# Mutations at the interface of a nanobody and a mycobacterial oxidoreductase

A phenylalanine projected from a helix at the modelled binding site, with acidic loop residues and a hydrophobic strand nearby. It belonged to the target, an SDR family NAD(P)-dependent oxidoreductase from Mycobacteriaceae. All structures were computer models, and effects on binding were predicted from them rather than measured.

Target sequence: MTRLMKHSIVAVVLDAGTDAGLATAHSLLAEGHRVVVTARQAGPLVRITHGYPADRIYALAADTHDRGQFDQVLALTRARFGRVDMIVDPELYRSVLPASA

Starting nanobody: QVQLVESGGALVQPGGSLRLSCAASGFIFFRRSMRWYRQAPGKEREWVAAISYSGDTTTYEDSVKGRFTISRDDARNTVYLQMNSLKPEDTAVYYCAAPPWSGPRPTKDESTVAHWGQGTQVTVSS

Here is the predicted structure of the unmutated complex.
Amino acid sequence: MTRLMKHSIVAVVLDAGTDAGLATAHSLLAEGHRVVVTARQAGPLVRITHGYPADRIYALAADTHDRGQFDQVLALTRARFGRVDMIVDPELYRSVLPASA
Amino acid sequence: QVQLVESGGALVQPGGSLRLSCAASGFIFFRRSMRWYRQAPGKEREWVAAISYSGDTTTYEDSVKGRFTISRDDARNTVYLQMNSLKPEDTAVYYCAAPPWSGPRPTKDESTVAHWGQGTQVTVSS
């Protein structure tokens, strides 16, 4: 239970419909954070949200390479969870960490 | 693919000002937070400033607060560091950096930097 760390954040995981997106989202959830996962299609997000309650994770279909859709994801995240603290690109996240696991 | 190119470093007198620029390419700039670091001779690289993807949130290392301002121009894919009231201890190579996330999360650890620029030399002569 990662909530012992005194504070949680609200994170948005961009382009999350990949193995890297799943791993990133689940790592943030394990740390006690609330997570929005987004991808162009909703189908790949289903496996990421499975097993987590709706007050911890929220899925949005959007193309965040488009600035308007990116802004809408952030607005919906704020409406759902009240804030946005962190926006994560899983491909860049993988580029700084070993591919161990 | 990802390139970060710093410029604007120069020799200046104490009390002077400089504006550093960092031109970014090879990624979607409007989604990314950006950071400045610096490394003085014989010292470890240290975090200087960070700016969120939107530009709405900025954070600074204590010794530069009130003197340095980080800003961004998404139309030019460029991040800036305005440095005022420069002191000899500001002498360093300045680096632009991009972490894997898009907010000024309170971590100063350079191990979270996904991409580094090549650096630009700032020298404040006494």
């Amino acid at each position: 239970m990662t909530r012992l760390m005194k504070h949680s954040i609200v994170a948005v995981v961009l382009d999350a419909g990949t193995d890297a997106g799943l791993a990133t989202a689940h790592s943030l959830l394990a740390e006690g954070h609330r997570v929005v996962v987004t991808a162009r299609q909703a189908g790949p997000l289903v496996r990421i949200t499975h097993g987590y309650p709706a007050d911890r994770i929220y899925a949005l279909a959007a193309d965040t390479h488009d600035r308007g859709q990116f802004d809408q994801v952030l607005a919906l995240t704020r409406a759902r969870f009240g804030r946005v603290d962190m926006i994560v690109d899983p491909e860049l996240y993988r580029s700084v960490l070993p591919a161990s696991a | 693919q990802v390139q970060l190119v710093e410029s604007g470093g120069a020799l200046v007198q104490p009390g002077g000002s400089l504006r550093l620029s960092c031109a970014a390419s090879g990624f979607i700039f409007f989604r990314r937070s950006m950071r400045w670091y610096r490394q003085a001779p014989g010292k470890e690289r240290e975090w200087v400033a960070a700016i969120s993807y939107s530009g709405d949130t900025t954070t600074y290392e204590d010794s530069v607060k009130g003197r340095f301002t980080i800003s961004r121009d998404d139309a030019r894919n460029t991040v800036y560091l305005q440095m005022n009231s420069l002191k000899p201890e500001d002498t360093a190579v300045y680096y632009c950096a991009a972490p894997p996330w898009s907010g000024p999360r309170p971590t100063k650890d350079e191990s979270t930097v996904a991409h580094w620029g090549q650096g630009t030399q700032v020298t404040v002569s006494s």

Numbering ran sequentially along each chain, without an antibody scheme. In the nanobody's first binding loop, CDR1, Phe30 and Arg31 lay against that phenylalanine, target Phe70, as did Tyr53 of CDR2. CDR3 made backbone hydrogen bonds with target Ile87 and Asp89 and rested its Trp101 on target Met86 and Val88. Framework Asp74 formed a salt bridge with target Arg67. Each variant was made from the baseline, the best nanobody up to that point.

## Ile28Thr

Ile28Thr in CDR1 increased predicted binding and became the baseline. Threonine kept isoleucine's contact with target His65 and added side-chain and backbone hydrogen bonding to target Glu91. A small hydroxyl-bearing residue probably suited this acidic neighbour better than a hydrocarbon did. Nanobody Arg31 also gained a salt bridge to Glu91, while nanobody Val2 and Phe27 reached target Leu92.

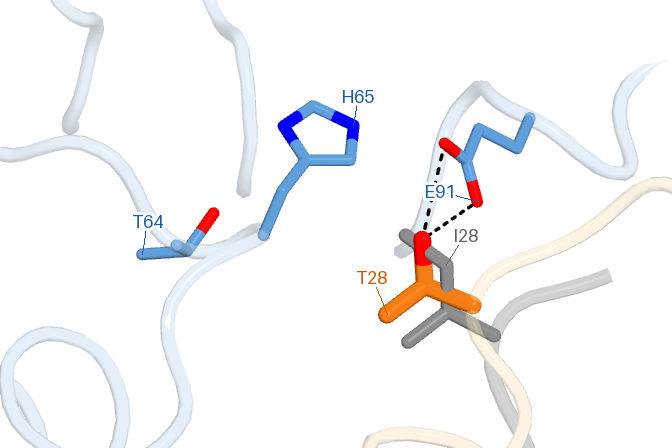
Ile28Thr is shown with the old side chain in gray, the new one in orange, and target Thr64, His65 and Glu91 in blue. Only one of the repeated predictions is pictured each time, with dashes for its possible hydrogen bonds; only those that persist from model to model count as bonds in the text.

## Arg31Met

Against the target, the Arg31Met form was predicted to perform far worse than the baseline. This CDR1 arginine had formed salt bridges with target Asp15, Asp89 and Glu91 and hydrogen bonds with target Thr64. Methionine preserved packing against target Leu14 and Phe70 but made none of those polar interactions, suggesting that filling the space was insufficient. Arginine was retained.

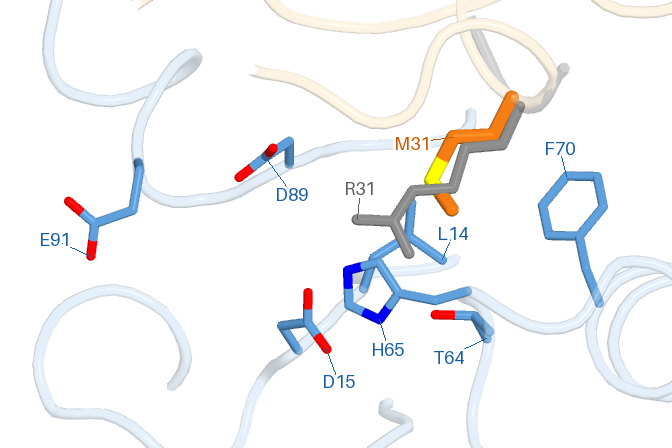
Arg31Met is shown among target Leu14, Asp15, Thr64, Phe70, Asp89 and Glu91.

## Thr28Ile and Tyr53Arg

With Thr28Ile in CDR1 and Tyr53Arg in CDR2, the baseline remained the better predicted binder. Isoleucine gave up the hydrogen bonds to target Glu91. Tyrosine had touched target Leu74 and hydrogen-bonded to target Arg78, whereas arginine lost these contacts and put a like charge near Arg78. The reversion probably contributed, given the first variant, but the cost of any repulsion was not isolated.

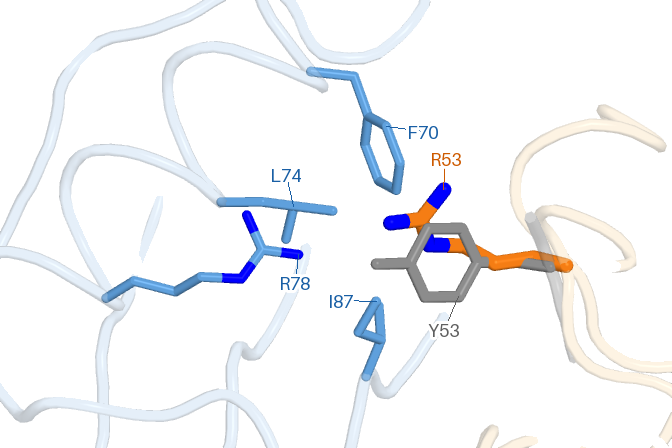
Tyr53Arg is shown with target Phe70, Leu74, Arg78 and Ile87.

## Phe30Thr

The computed change in binding for Phe30Thr in CDR1 was a large decrease, so phenylalanine stayed. Its ring had lain against target His65, Arg67 and Phe70, while threonine only grazed His65. The salt bridge from nanobody Arg31 to target Glu91 also disappeared, as did the hydrogen bond from nanobody Tyr53 to target Arg78. The ring may have both covered the helix and steadied its neighbours.

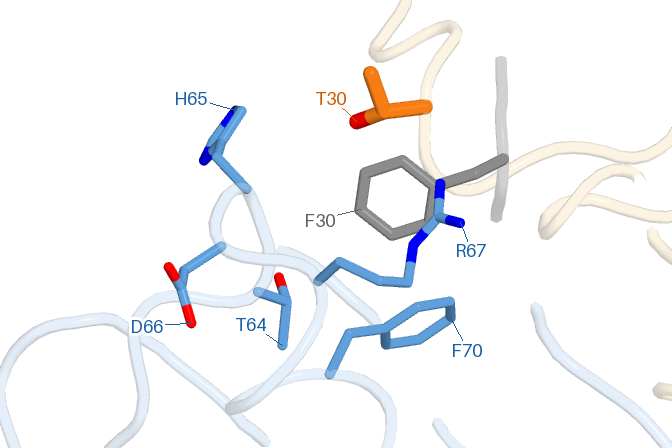
Phe30Thr is shown beside target His65, Arg67 and Phe70.

## Thr28Asn and Ser102Met

The form carrying Thr28Asn in CDR1 and Ser102Met in CDR3 performed far worse than the baseline in the predictions and was dropped. Threonine had hydrogen-bonded to target Glu91, and the serine backbone to that of target Ile87. The variant could not be placed reliably on the target, so no new contacts could be read, and neither mutation could be singled out.

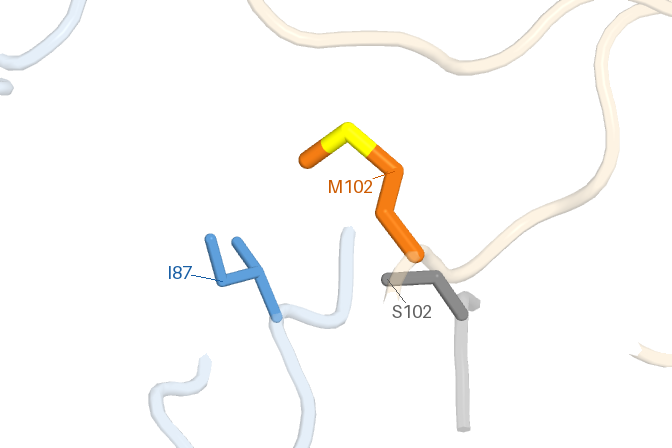
Ser102Met is shown with target Ile87.

## Arg31Lys

When Arg31Lys was introduced into CDR1, the baseline remained by far the better predicted binder. Modelling gave no dependable binding arrangement for the variant. Lysine kept the positive charge but lacked arginine's flat guanidinium group, which can donate hydrogen bonds in several directions. That geometry may have been needed to engage the target's Thr64 and acidic cluster together.

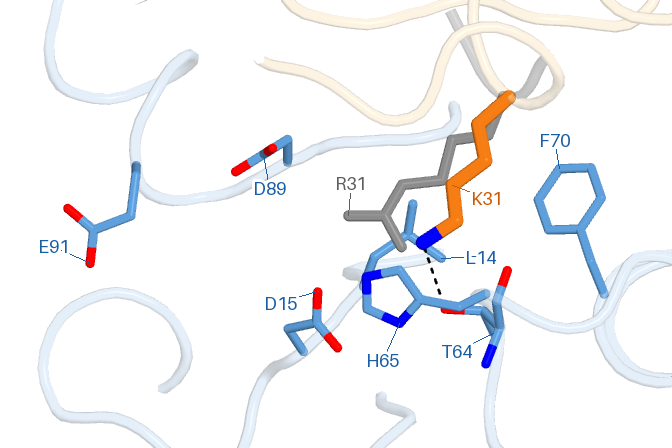
Arg31Lys is shown among target Asp15, Thr64, Phe70, Asp89 and Glu91.

## His115Leu

Predicted binding rose with His115Leu in CDR3, and this variant became the baseline. Histidine had only brushed target Leu92 and Arg94, whereas leucine packed against Leu92, plausibly a better match for that nonpolar side chain. Elsewhere, nanobody Phe27 gained contact with target Glu91, and nanobody Arg31 with target His65 and Asp89. Nanobody Val2 and Ala114 lost their respective contacts with target Leu92 and Arg94.

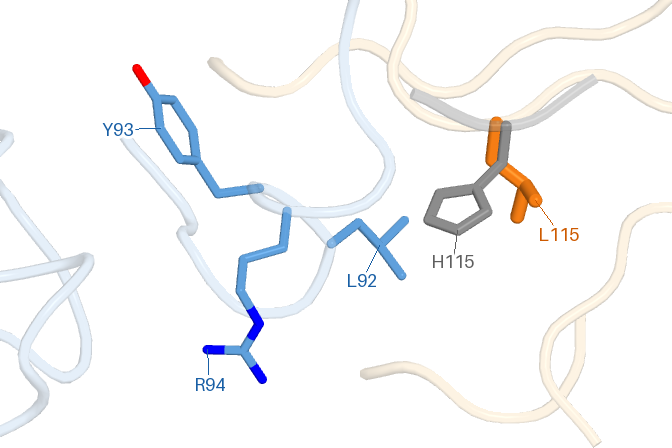
His115Leu is shown beside target Leu92, Tyr93 and Arg94.

## Pro100Ala

The Pro100Ala form was predicted to perform on a par with the baseline and was not carried forward. At this CDR3 position, alanine reproduced proline's backbone hydrogen bond to target Asp89 and its packing against target Tyr93. The proline ring therefore appeared dispensable for those interactions.

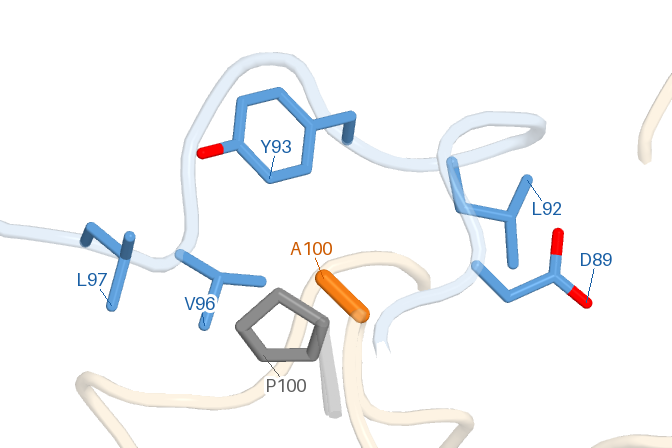
Pro100Ala is shown with target Asp89, Leu92, Tyr93 and Val96.

## Thr28Ile

With Thr28Ile made alone, the baseline was expected to be much the stronger binder, and threonine was kept. Isoleucine still touched target His65, but the hydrogen bonds to target Glu91 vanished. Neighbouring nanobody Phe27 also lost contact with target Glu91 and Leu92. This supported the inference that threonine helped hold CDR1 against that helix.

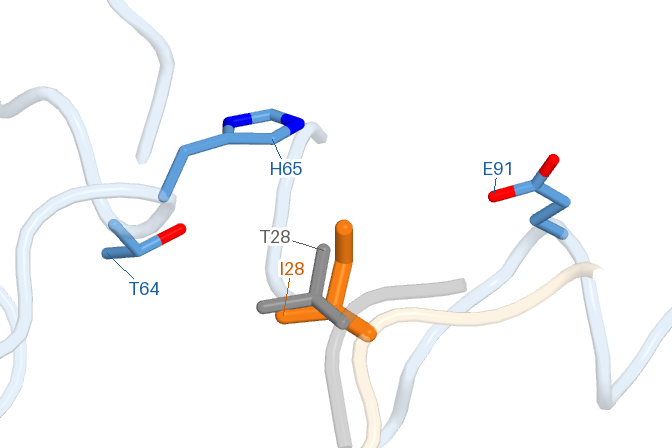
Thr28Ile is shown with target Thr64, His65 and Glu91.

## Ser102Leu

Ser102Leu in CDR3 caused a large decrease in predicted binding and was discarded. The backbone hydrogen bond to target Ile87 survived, but serine's packing against that residue did not. Nanobody Trp101 lost contact with target Met86, and nanobody Phe27 with target Glu91. Leucine may have altered how the loop sat along the strand.

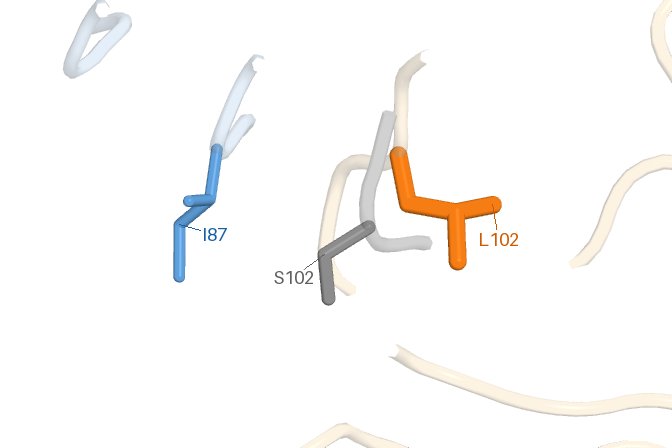
Ser102Leu is shown beside target Ile87.

## Arg32Val and Pro100Ile

Against the target, the form combining Arg32Val in CDR1 with Pro100Ile in CDR3 was predicted to outperform the baseline, which it replaced. Valine kept arginine's contact with target Leu92 but gave up its salt bridge and hydrogen bond to target Asp89. Isoleucine lost proline's backbone hydrogen bond and only skimmed target Asp89 and Tyr93. Meanwhile, nanobody Ala98 gained packing against target Leu92, and nanobody Pro104 against target Asp85. Given the polar interactions lost, the contacts did not readily explain the gain, and neither mutation could be credited alone.

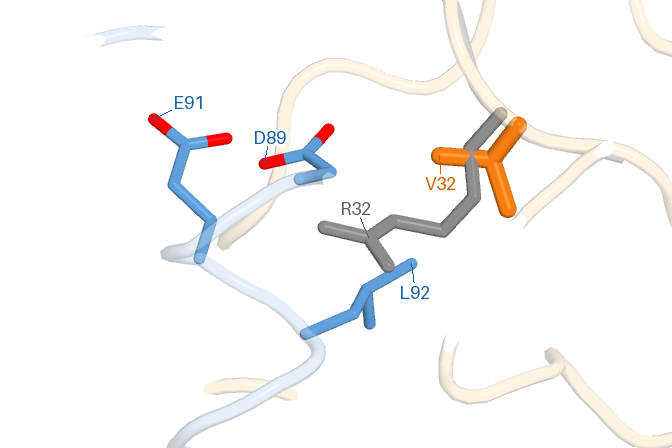
Arg32Val is shown with target Asp89, Glu91 and Leu92.

## Ser102Asn

When Ser102Asn was made in CDR3, the baseline remained the better predicted binder. Asparagine offered a larger polar side chain and kept serine's backbone hydrogen bond to target Ile87. No change in contacts accounted for the decline.

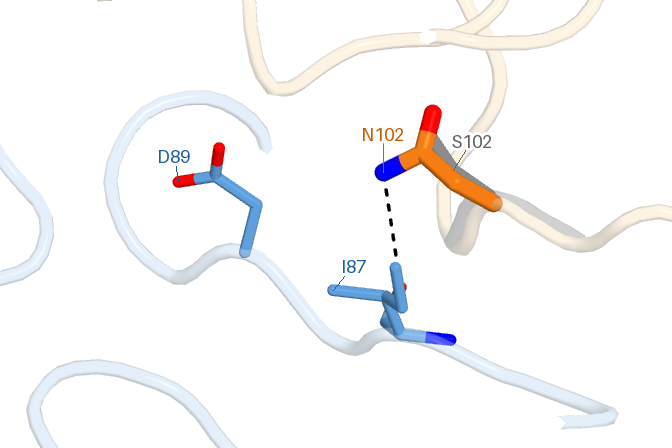
Ser102Asn is shown with target Ile87 and Asp89.

## Ser102Gly

Computed binding fell sharply with Ser102Gly, and serine was again retained. The backbone hydrogen bond to target Ile87 persisted, leaving the loss unexplained by contacts. Glycine may have loosened CDR3, and its result indicated that excess bulk could not be the whole explanation at this position.

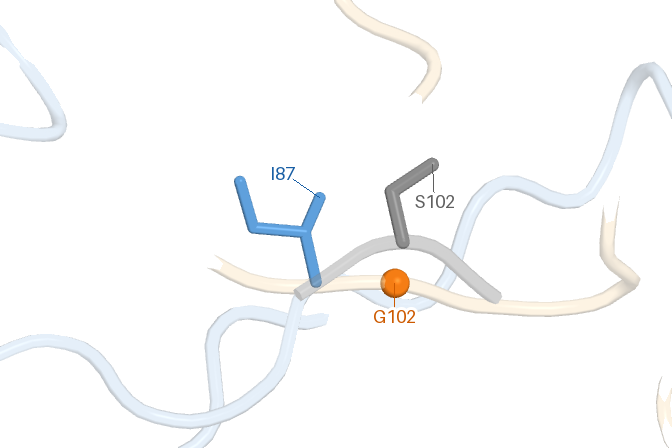
Ser102Gly is shown next to target Ile87.

## Arg31Ile

The Arg31Ile form was predicted to bind far less well than the baseline and was set aside. Isoleucine still lay against target Leu14 and Phe70 but lost arginine's salt bridges to the acidic cluster and its hydrogen bonds to target Thr64. Nanobody Thr28 also stopped hydrogen-bonding to target Glu91. As with methionine, nonpolar packing apparently could not replace the polar network of CDR1.

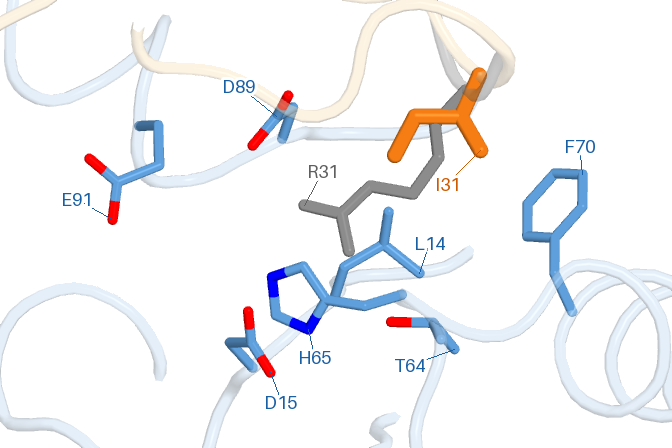
Arg31Ile is shown among target Leu14, Asp15, Thr64, Phe70, Asp89 and Glu91.

## Gly103Pro

With Gly103Pro in CDR3, the baseline was still the better binder in the predictions, so glycine stayed. Both residues made only marginal contact with target Asp85, which offered no explanation. Proline's restricted backbone may have fitted the loop less comfortably.

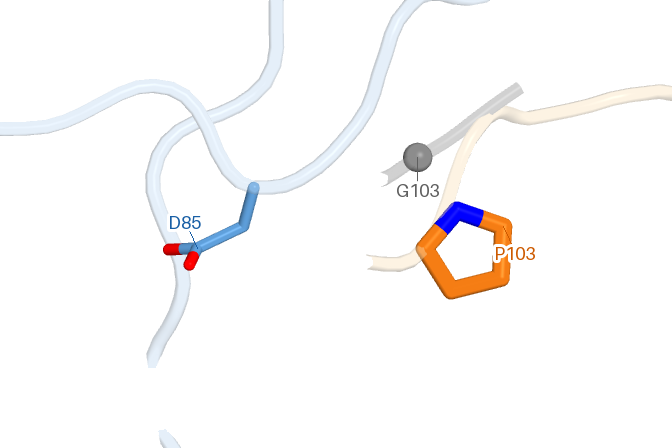
Gly103Pro is shown near target Asp85.

## Ser102Phe

The predicted effect of Ser102Phe in CDR3 was a decrease in binding, and the baseline was unchanged. The ring packed against target Val84 and Ile87, but the backbone hydrogen bond to Ile87 was lost, along with the contact between nanobody Pro104 and target Asp85. The added hydrophobic surface apparently did not compensate for replacing serine.

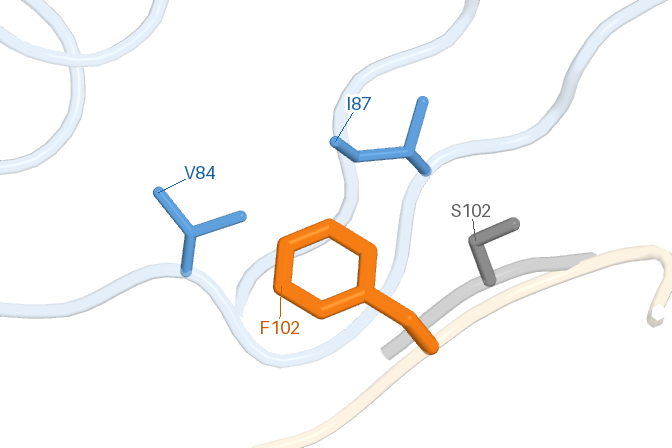
Ser102Phe is shown with target Val84 and Ile87.

## Ile28Thr, Arg32Val, Pro100Ile and His115Leu combined

The best design carried these four mutations. It was predicted to bind far better than the starting nanobody, and its interface was modelled with confidence.

Final nanobody: QVQLVESGGALVQPGGSLRLSCAASGFTFFRVSMRWYRQAPGKEREWVAAISYSGDTTTYEDSVKGRFTISRDDARNTVYLQMNSLKPEDTAVYYCAAPIWSGPRPTKDESTVALWGQGTQVTVSS

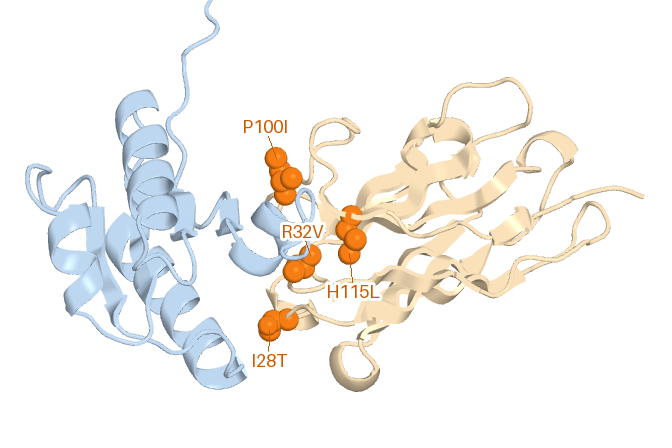
The whole final complex is shown with the target in pale blue, the nanobody in pale orange, and side chains that differ from the start as orange spheres.

## What the predictions favored

CDR1 supplied the clearest preferences. The predictions favored arginine at nanobody position 31, where it joined target Asp15, Asp89, Glu91 and Thr64. They also favored phenylalanine at position 30, against target His65, Arg67 and Phe70, and a hydrogen-bonding threonine at position 28, facing target Glu91.

Along the target's strand, nanobody Trp101 covered Met86 and Val88, although it was never varied. Nanobody Ser102 paired with the backbone of target Ile87 and surpassed every replacement tried, for reasons the contacts left largely open. Target Leu92 ended up among nonpolar partners, nanobody Phe27, Val32 and Ala98. Leucine was favored at nanobody position 115, though its packing against Leu92 was not evident in the final model. Nanobody position 100 tolerated alanine, while Val32 and Ile100 were supported only as a pair.

The predictions argued against replacing the nanobody's Arg31, even with lysine, shrinking Phe30 to threonine, returning to isoleucine at position 28, substituting Ser102, or placing proline at position 103. Less certainly, they discouraged a positive charge at nanobody position 53, beside target Arg78.